Scientist: This site on a PadR N-terminal domain-containing transcription regulator from Pseudomonadota mixes aromatic rings, positive charges and exposed backbone. A binder has to cover the greasy parts while replacing the water it strips from the polar ones.

The target is: MKRHRAPSPQMETLLAVLASAPREWFYGYPLMKAAGLQSGTLYPLLVRLEAKGLVESEWREPEQPGKPPRHAYRLTSAGVALARTVVERGSDPDGVRVP

The starting minibinder, of 82 residues, is: MSRAERELRKAFREIVEEDEFFKKIKDEELKRRAIRAGERVIRKYLGGEDEASEEKLDEVMDYALDILFLVLKEKFEKAEAQ

A model of the two together, with the target as the first chain:
Amino acid sequence: MKRHRAPSPQMETLLAVLASAPREWFYGYPLMKAAGLQSGTLYPLLVRLEAKGLVESEWREPEQPGKPPRHAYRLTSAGVALARTVVERGSDPDGVRVP
Amino acid sequence: MSRAERELRKAFREIVEEDEFFKKIKDEELKRRAIRAGERVIRKYLGGEDEASEEKLDEVMDYALDILFLVLKEKFEKAEAQ
Repeated sequence: MKRHRAPSPQMETLLAVLASAPREWFYGYPLMKAAGLQSGTLYPLLVRLEAKGLVESEWREPEQPGKPPRHAYRLTSAGVALARTVVERGSDPDGVRVP
Repeated sequence: MSRAERELRKAFREIVEEDEFFKKIKDEELKRRAIRAGERVIRKYLGGEDEASEEKLDEVMDYALDILFLVLKEKFEKAEAQ
């Protein structure tokens, strides 16, 4: 795996929020609030994650008639795997911290 | 217009106009169109209510931001292509 670069702190926060319920769809505004990100930071990050195959998105039809479709986001299987490594690195006291 | 609509439109404008990405867009007509599109959505789904639950306000805000994103989609796509 190439990876000589860790995700940015903003990306890590977004991944952690999405991973809190990895099988559920999230909407943009709730994600903004949960991650503490401006819309102009959140949406390009989601576009980047989707382009990398780590997030999938779709316009979901409402369960109630009369409401509009909403754009929803969810981690892919690959995205879940990445998010798990991000969470484990943050909480791994035995993880080798080579100074 | 209703109090709920007025308050949510104000919040929507604040979210968008304080956004660093939105500030960098030089096409003023596009910016006005994006804001107007979001405000039309807010009026459509909130305009007849004087009070709305926090859950409803969040939901309608999300509708407006979804539409804003659609209007600005070309700008977001160009930014990521670089």

Colleague: Every structure and change in binding here is computed, not measured. Each step makes its substitutions in the running best binder and is judged against it.

Scientist: How do Asp19 to Ser and Asp62 to Ala together alter recognition of the target?

Colleague: Predicted recognition worsens greatly. Binder Asp19 originally hydrogen-bonds to target Ser39 and Gly40, while Asp62 bonds to the backbone of target Gly28 and Tyr29 and pairs with Arg70. The variant has no reliable placement, and neither substitution can be blamed alone.

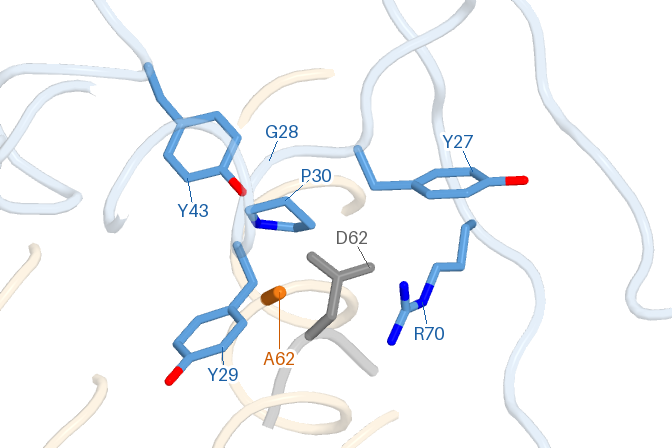
Asp62 to Ala near target Gly28, Tyr29 and Arg70, with the old side chain gray, the new orange and target residues blue. Throughout, dashed lines are the polar contacts of just the one model drawn; the text follows the consensus of the predictions, so the two can differ.

Scientist: Say we change Ile15 to Tyr. Gain, loss, or no real change?

Colleague: A predicted loss. Tyrosine keeps isoleucine's contact with target Tyr29 and reaches Met32, but elsewhere packing on target Arg70 and a hydrogen bond to the His71 backbone are lost. The larger ring may shift the binder.

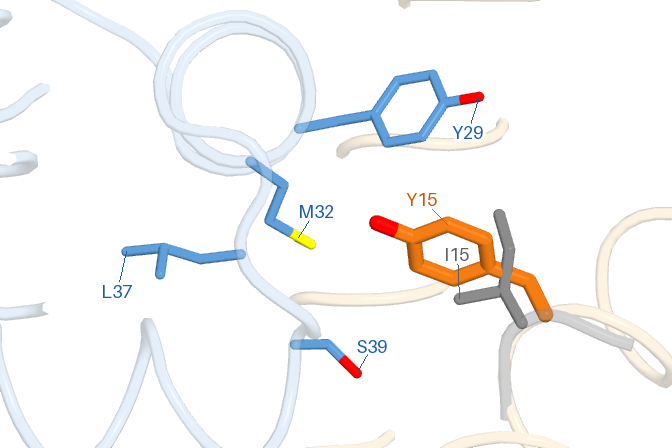
Ile15 to Tyr beside target Tyr29 and Met32.

Scientist: Does Met61 to Ser with Leu65 to Val lose or gain affinity?

Colleague: It loses a great deal of predicted affinity. Both original side chains rest against target Tyr29. Shortening them may uncover that ring, though the new complex is too uncertain to show it.

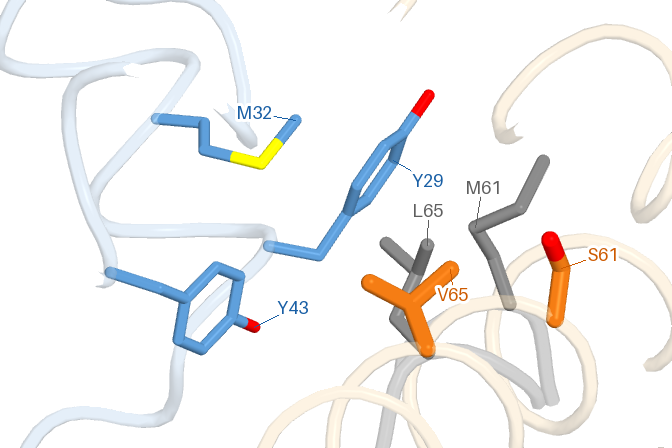
Met61 to Ser and Leu65 to Val near target Tyr29, Met32 and Tyr43.

Scientist: Does the Tyr63 to Trp variant bind more tightly than the running best?

Colleague: No, it is predicted to bind far less tightly. Tryptophan retains target Pro68 and Arg70 and adds Lys67, while binder Asp66 stops packing against target His71. These contacts hardly explain so large a loss.

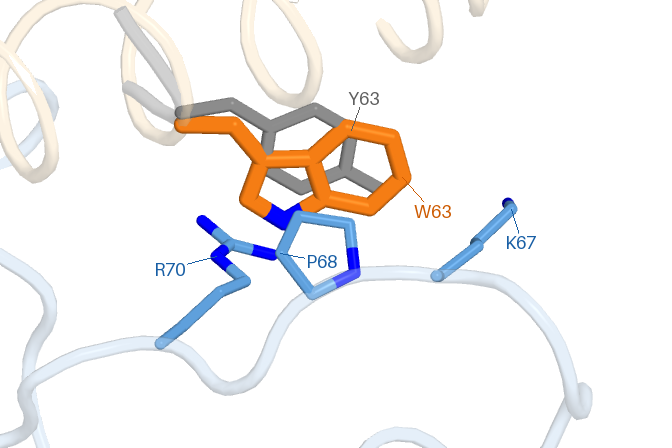
Tyr63 to Trp beside target Lys67, Pro68 and Arg70.

Scientist: How does Phe69 to Trp alter recognition?

Colleague: Predicted recognition improves, and this replaces the starting design as the running best. Phenylalanine touches target Tyr43, Val47 and His71. Tryptophan keeps Tyr43, lies against Ser39 and Gly40, and hydrogen-bonds to Ser39. Its broader ring, which carries an NH donor, plausibly suits this partly polar patch.

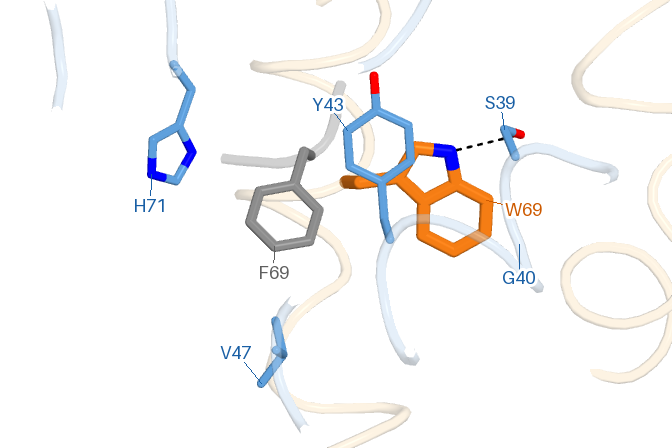
Phe69 to Trp among target Ser39, Gly40, Tyr43, Val47 and His71.

Scientist: Say we combine Asp62 to Thr with Leu65 to Val. Gain, loss, or neither?

Colleague: No real change is predicted, so neither is kept. Threonine trades aspartate's backbone bonds and salt bridge for packing on target Pro30. Valine keeps target Tyr29 and Tyr43 and adds Met32, while binder Asp19 gains bonds to target Ser39, perhaps compensating.

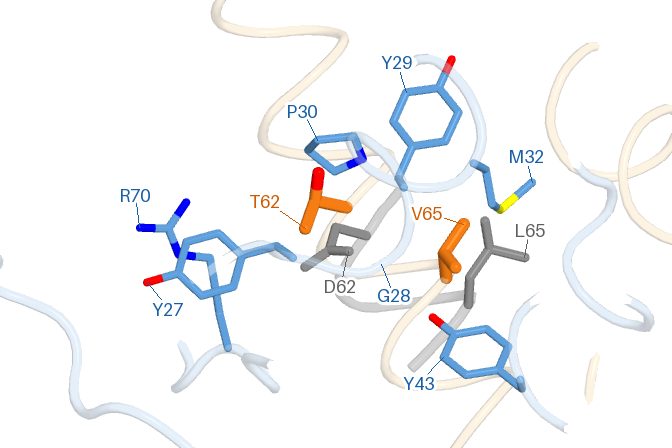
Asp62 to Thr and Leu65 to Val near target Tyr29, Pro30, Met32 and Tyr43.

Scientist: Does Glu59 to Asp with Tyr63 to Trp lose or gain affinity?

Colleague: It loses predicted affinity. Aspartate keeps the salt bridge to target Lys67 and adds Arg70. Tryptophan leaves Arg70 for target Trp59 and Pro69, while binder Asp66 loses its Trp59 contact. The earlier result makes tryptophan the likelier culprit.

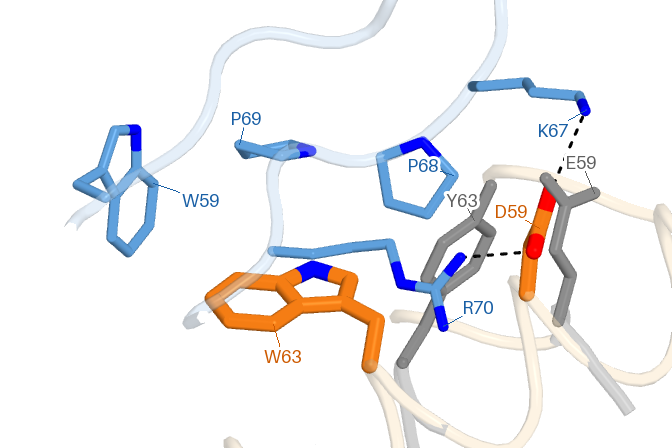
Glu59 to Asp and Tyr63 to Trp near target Trp59, Lys67, Pro68 and Arg70.

Scientist: Does Trp69 to Ile make binding tighter?

Colleague: No, modelled binding is weaker. Isoleucine holds target Tyr43 but loses Ser39 and Gly40, suggesting that hydrophobicity cannot replace the ring's reach.

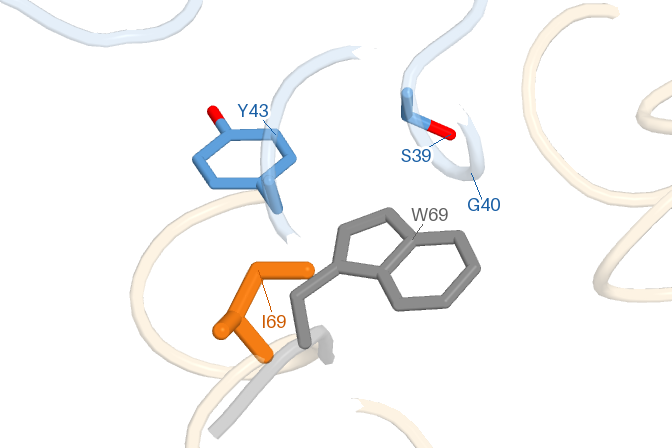
Trp69 to Ile beside target Ser39, Gly40 and Tyr43.

Scientist: What do Met61 to Glu and Lys73 to Arg do to recognition?

Colleague: It worsens sharply in the prediction. Glutamate gives up methionine's packing on target Tyr29. Arginine, replacing a lysine with no lasting contact, only grazes target Val47, Ser57 and His71. Putting charge beside Tyr29 may be the cost, but it is not tested alone.

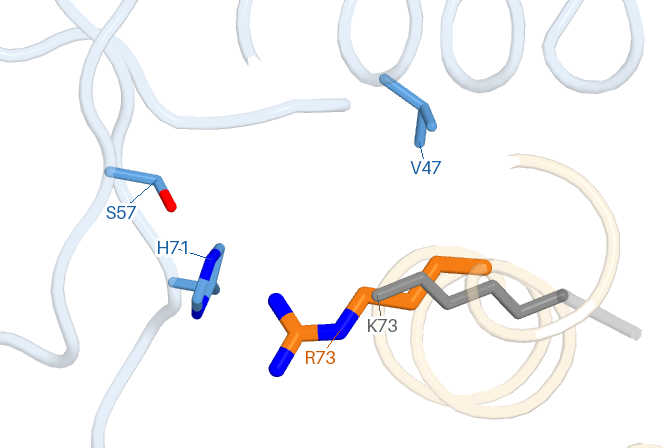
Lys73 to Arg near target Val47, Ser57 and His71.

Scientist: Suppose we introduce Glu59 to Met. Gain, loss, or no real change?

Colleague: No real change in computed binding, and glutamate stays. Its salt bridge to target Lys67 gives way to packing along Lys67, Pro68 and Arg70. Lysine and arginine have hydrocarbon stems, which may make this an even trade.

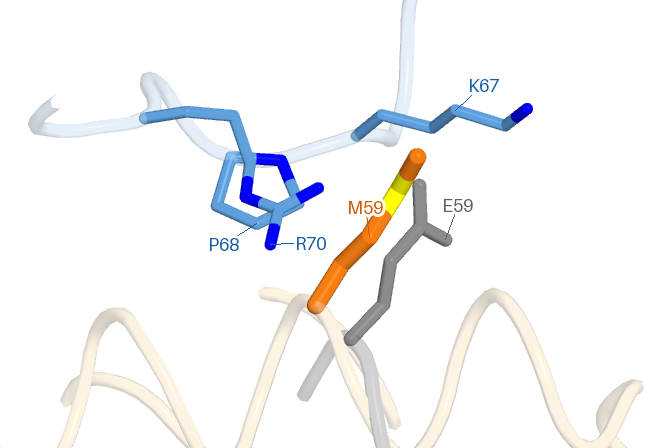
Glu59 to Met beside target Lys67, Pro68 and Arg70.

Scientist: Is affinity lost or gained with Asp19 to Asn?

Colleague: Predicted affinity falls steeply. Aspartate hydrogen-bonds to the backbone of target Gly40, whereas asparagine merely brushes Ser39 and Gly40. Binder Glu18 and Glu20 also lose their backbone bonds to target Gln38. Since size hardly changes, the charged carboxylate probably anchors this loop.

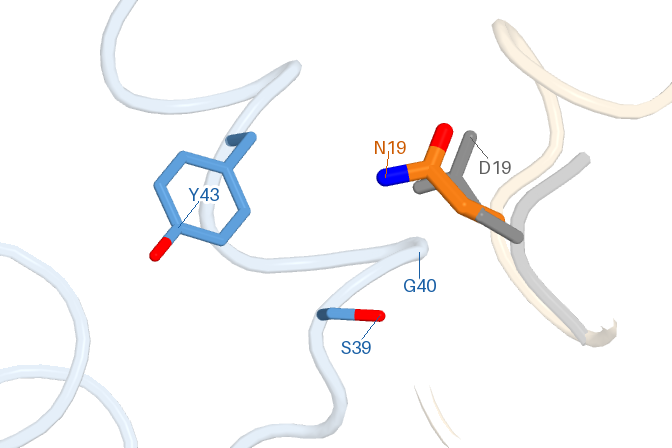
Asp19 to Asn near target Ser39 and Gly40, with the old binder overlaid on the new pose.

Scientist: Does the Leu65 to Gln variant bind more tightly?

Colleague: No, far less tightly, by prediction. Leucine sits against target Tyr29 and Tyr43, which glutamine only skims. A polar amide seems a poor replacement for hydrocarbon between these rings.

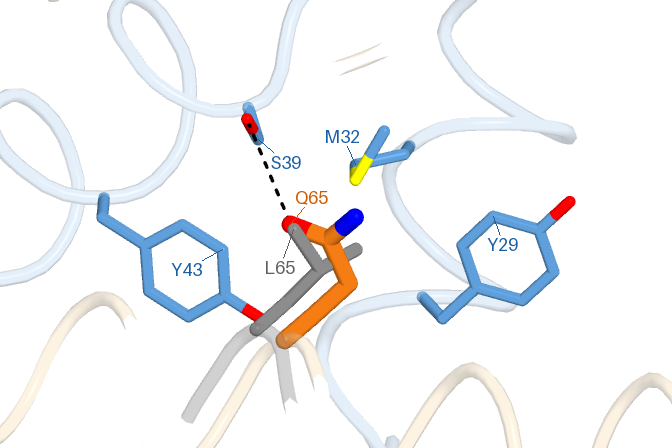
Leu65 to Gln among target Tyr29, Met32, Ser39 and Tyr43.

Scientist: How do Asp58 to Glu and Tyr63 to Val alter recognition?

Colleague: Modelled recognition improves, and both join Trp69 in the running best. Each keeps its target partners: Tyr29 and Lys33 for glutamate, Pro68 and Arg70 for valine. Binder Glu55 gains a salt bridge to target Lys67, and binder Glu59 now packs against Lys67 and Arg70. The helix may sit better, but neither substitution can take sole credit.

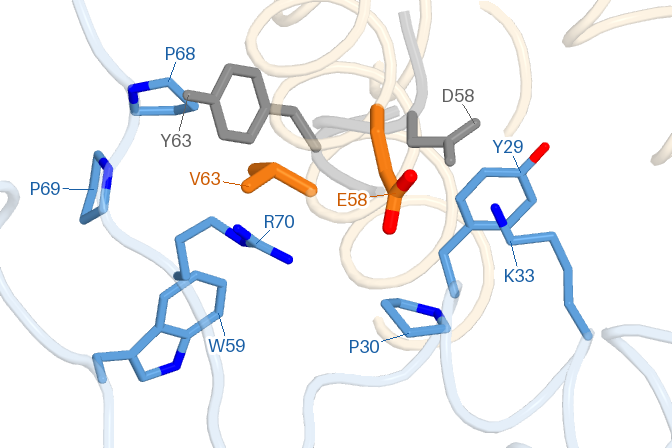
Asp58 to Glu and Tyr63 to Val near target Tyr29, Lys33, Pro68 and Arg70.

Scientist: Say we change Glu49 to Lys. Gain, loss, or neither?

Colleague: Neither is predicted, so it is not kept. This loop position has no lasting target contact with either charge.

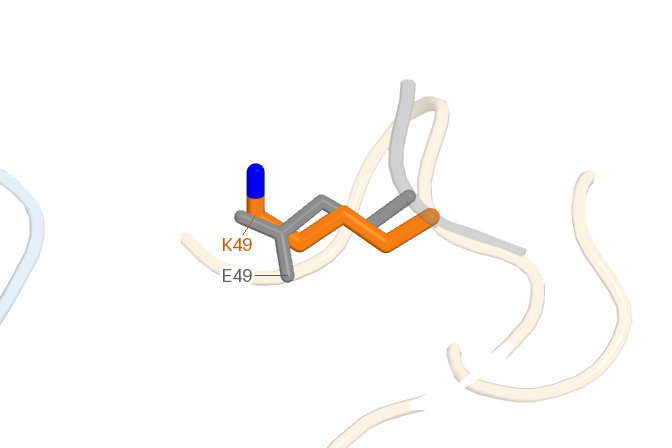
Glu49 to Lys, with no target residue close enough to draw.

Scientist: Does Asp66 to Asn with Phe76 to Trp lose or gain affinity?

Colleague: It is expected to lose affinity. Asparagine retains target Tyr43 and the hydrogen bond to Tyr73, but loses Trp59 and His71. Tryptophan keeps target Pro44 and Val47 but leaves Tyr43. Either could contribute.

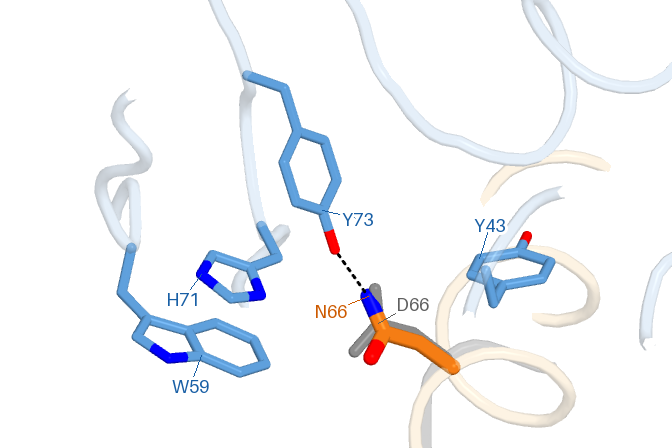
Asp66 to Asn among target Tyr43, Trp59, His71 and Tyr73.

Scientist: Does Asp62 to Glu give tighter binding?

Colleague: No, predicted binding is much weaker. Glutamate still pairs with target Arg70 and bonds to the Tyr29 backbone, but loses the bond to Gly28. Binder Glu18 and Glu20 also release target Gln38. The extra methylene may push the binder out of register.

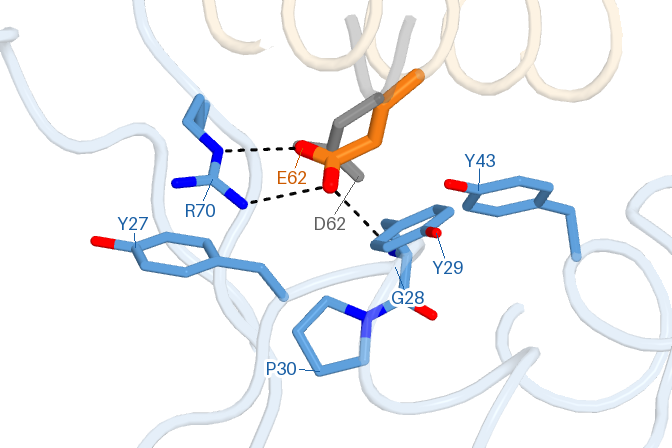
Asp62 to Glu beside target Gly28, Tyr29 and Arg70.

Scientist: How does Glu18 to Asp affect recognition?

Colleague: Predicted recognition is essentially unchanged, and glutamate stays. Both residues bond to target Gln38 through their backbone, so side-chain length probably matters little.

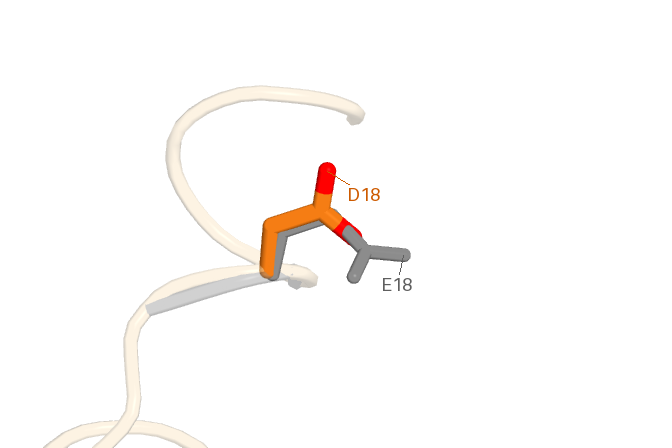
Glu18 to Asp, with no target residue near enough to show.

Scientist: Suppose we pair Leu68 to Gln with Phe76 to Trp. Gain, loss, or no real change?

Colleague: No real change is computed, and neither is kept. Glutamine grazes target Ser39, where leucine has no steady contact, and tryptophan retains only target Val47. Binder Trp69 loses target Ser39 but gains Pro44, so its hydrogen bond appears replaceable.

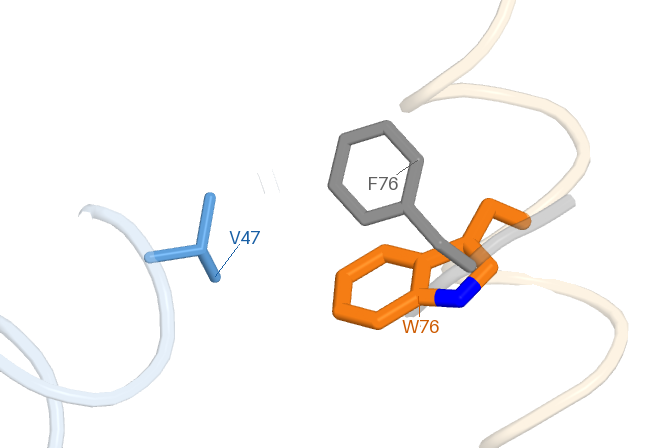
Phe76 to Trp beside target Val47, with the old binder overlaid on the new pose.

Scientist: Which design is best overall?

Colleague: The one carrying Asp58 to Glu, Tyr63 to Val and Phe69 to Trp. Its predicted binding is far better than the starting design's, and its interface is confidently modelled.

Its sequence is: MSRAERELRKAFREIVEEDEFFKKIKDEELKRRAIRAGERVIRKYLGGEDEASEEKLEEVMDVALDILWLVLKEKFEKAEAQ

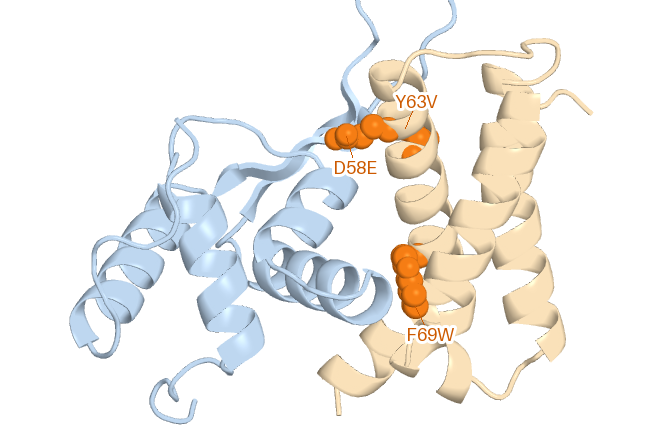
The final complex, with the target pale blue, the binder pale orange and the substituted side chains as orange spheres.

Scientist: What does this target want from a binder?

Colleague: The predictions favor a helix that lays nonpolar side chains against the target's tyrosines, with precisely placed acids alongside. Binder Ile15, Met61 and Leu65 cover target Tyr29. At binder position 69, tryptophan spans target Ser39, Gly40 and Tyr43 and outperforms phenylalanine and isoleucine.

They favor aspartate at binder positions 19 and 62, facing target backbone, although Thr62 is tolerated alongside Val65. Binder Asp66, facing target His71 and Tyr73, looks worth keeping, on evidence from a paired substitution only. Binder Glu58 and Val63 are favored together, the acid meeting target Lys33 and the valine Pro68 and Arg70. Binder positions 18, 49 and 59 allow some freedom.

The predictions argue against tyrosine at binder position 15, tryptophan at 63, glutamine at 65 and probably polar residues at 61. They also warn against seemingly conservative swaps where a side chain meets target backbone: both Asp19 to Asn and Asp62 to Glu cost heavily in predicted binding.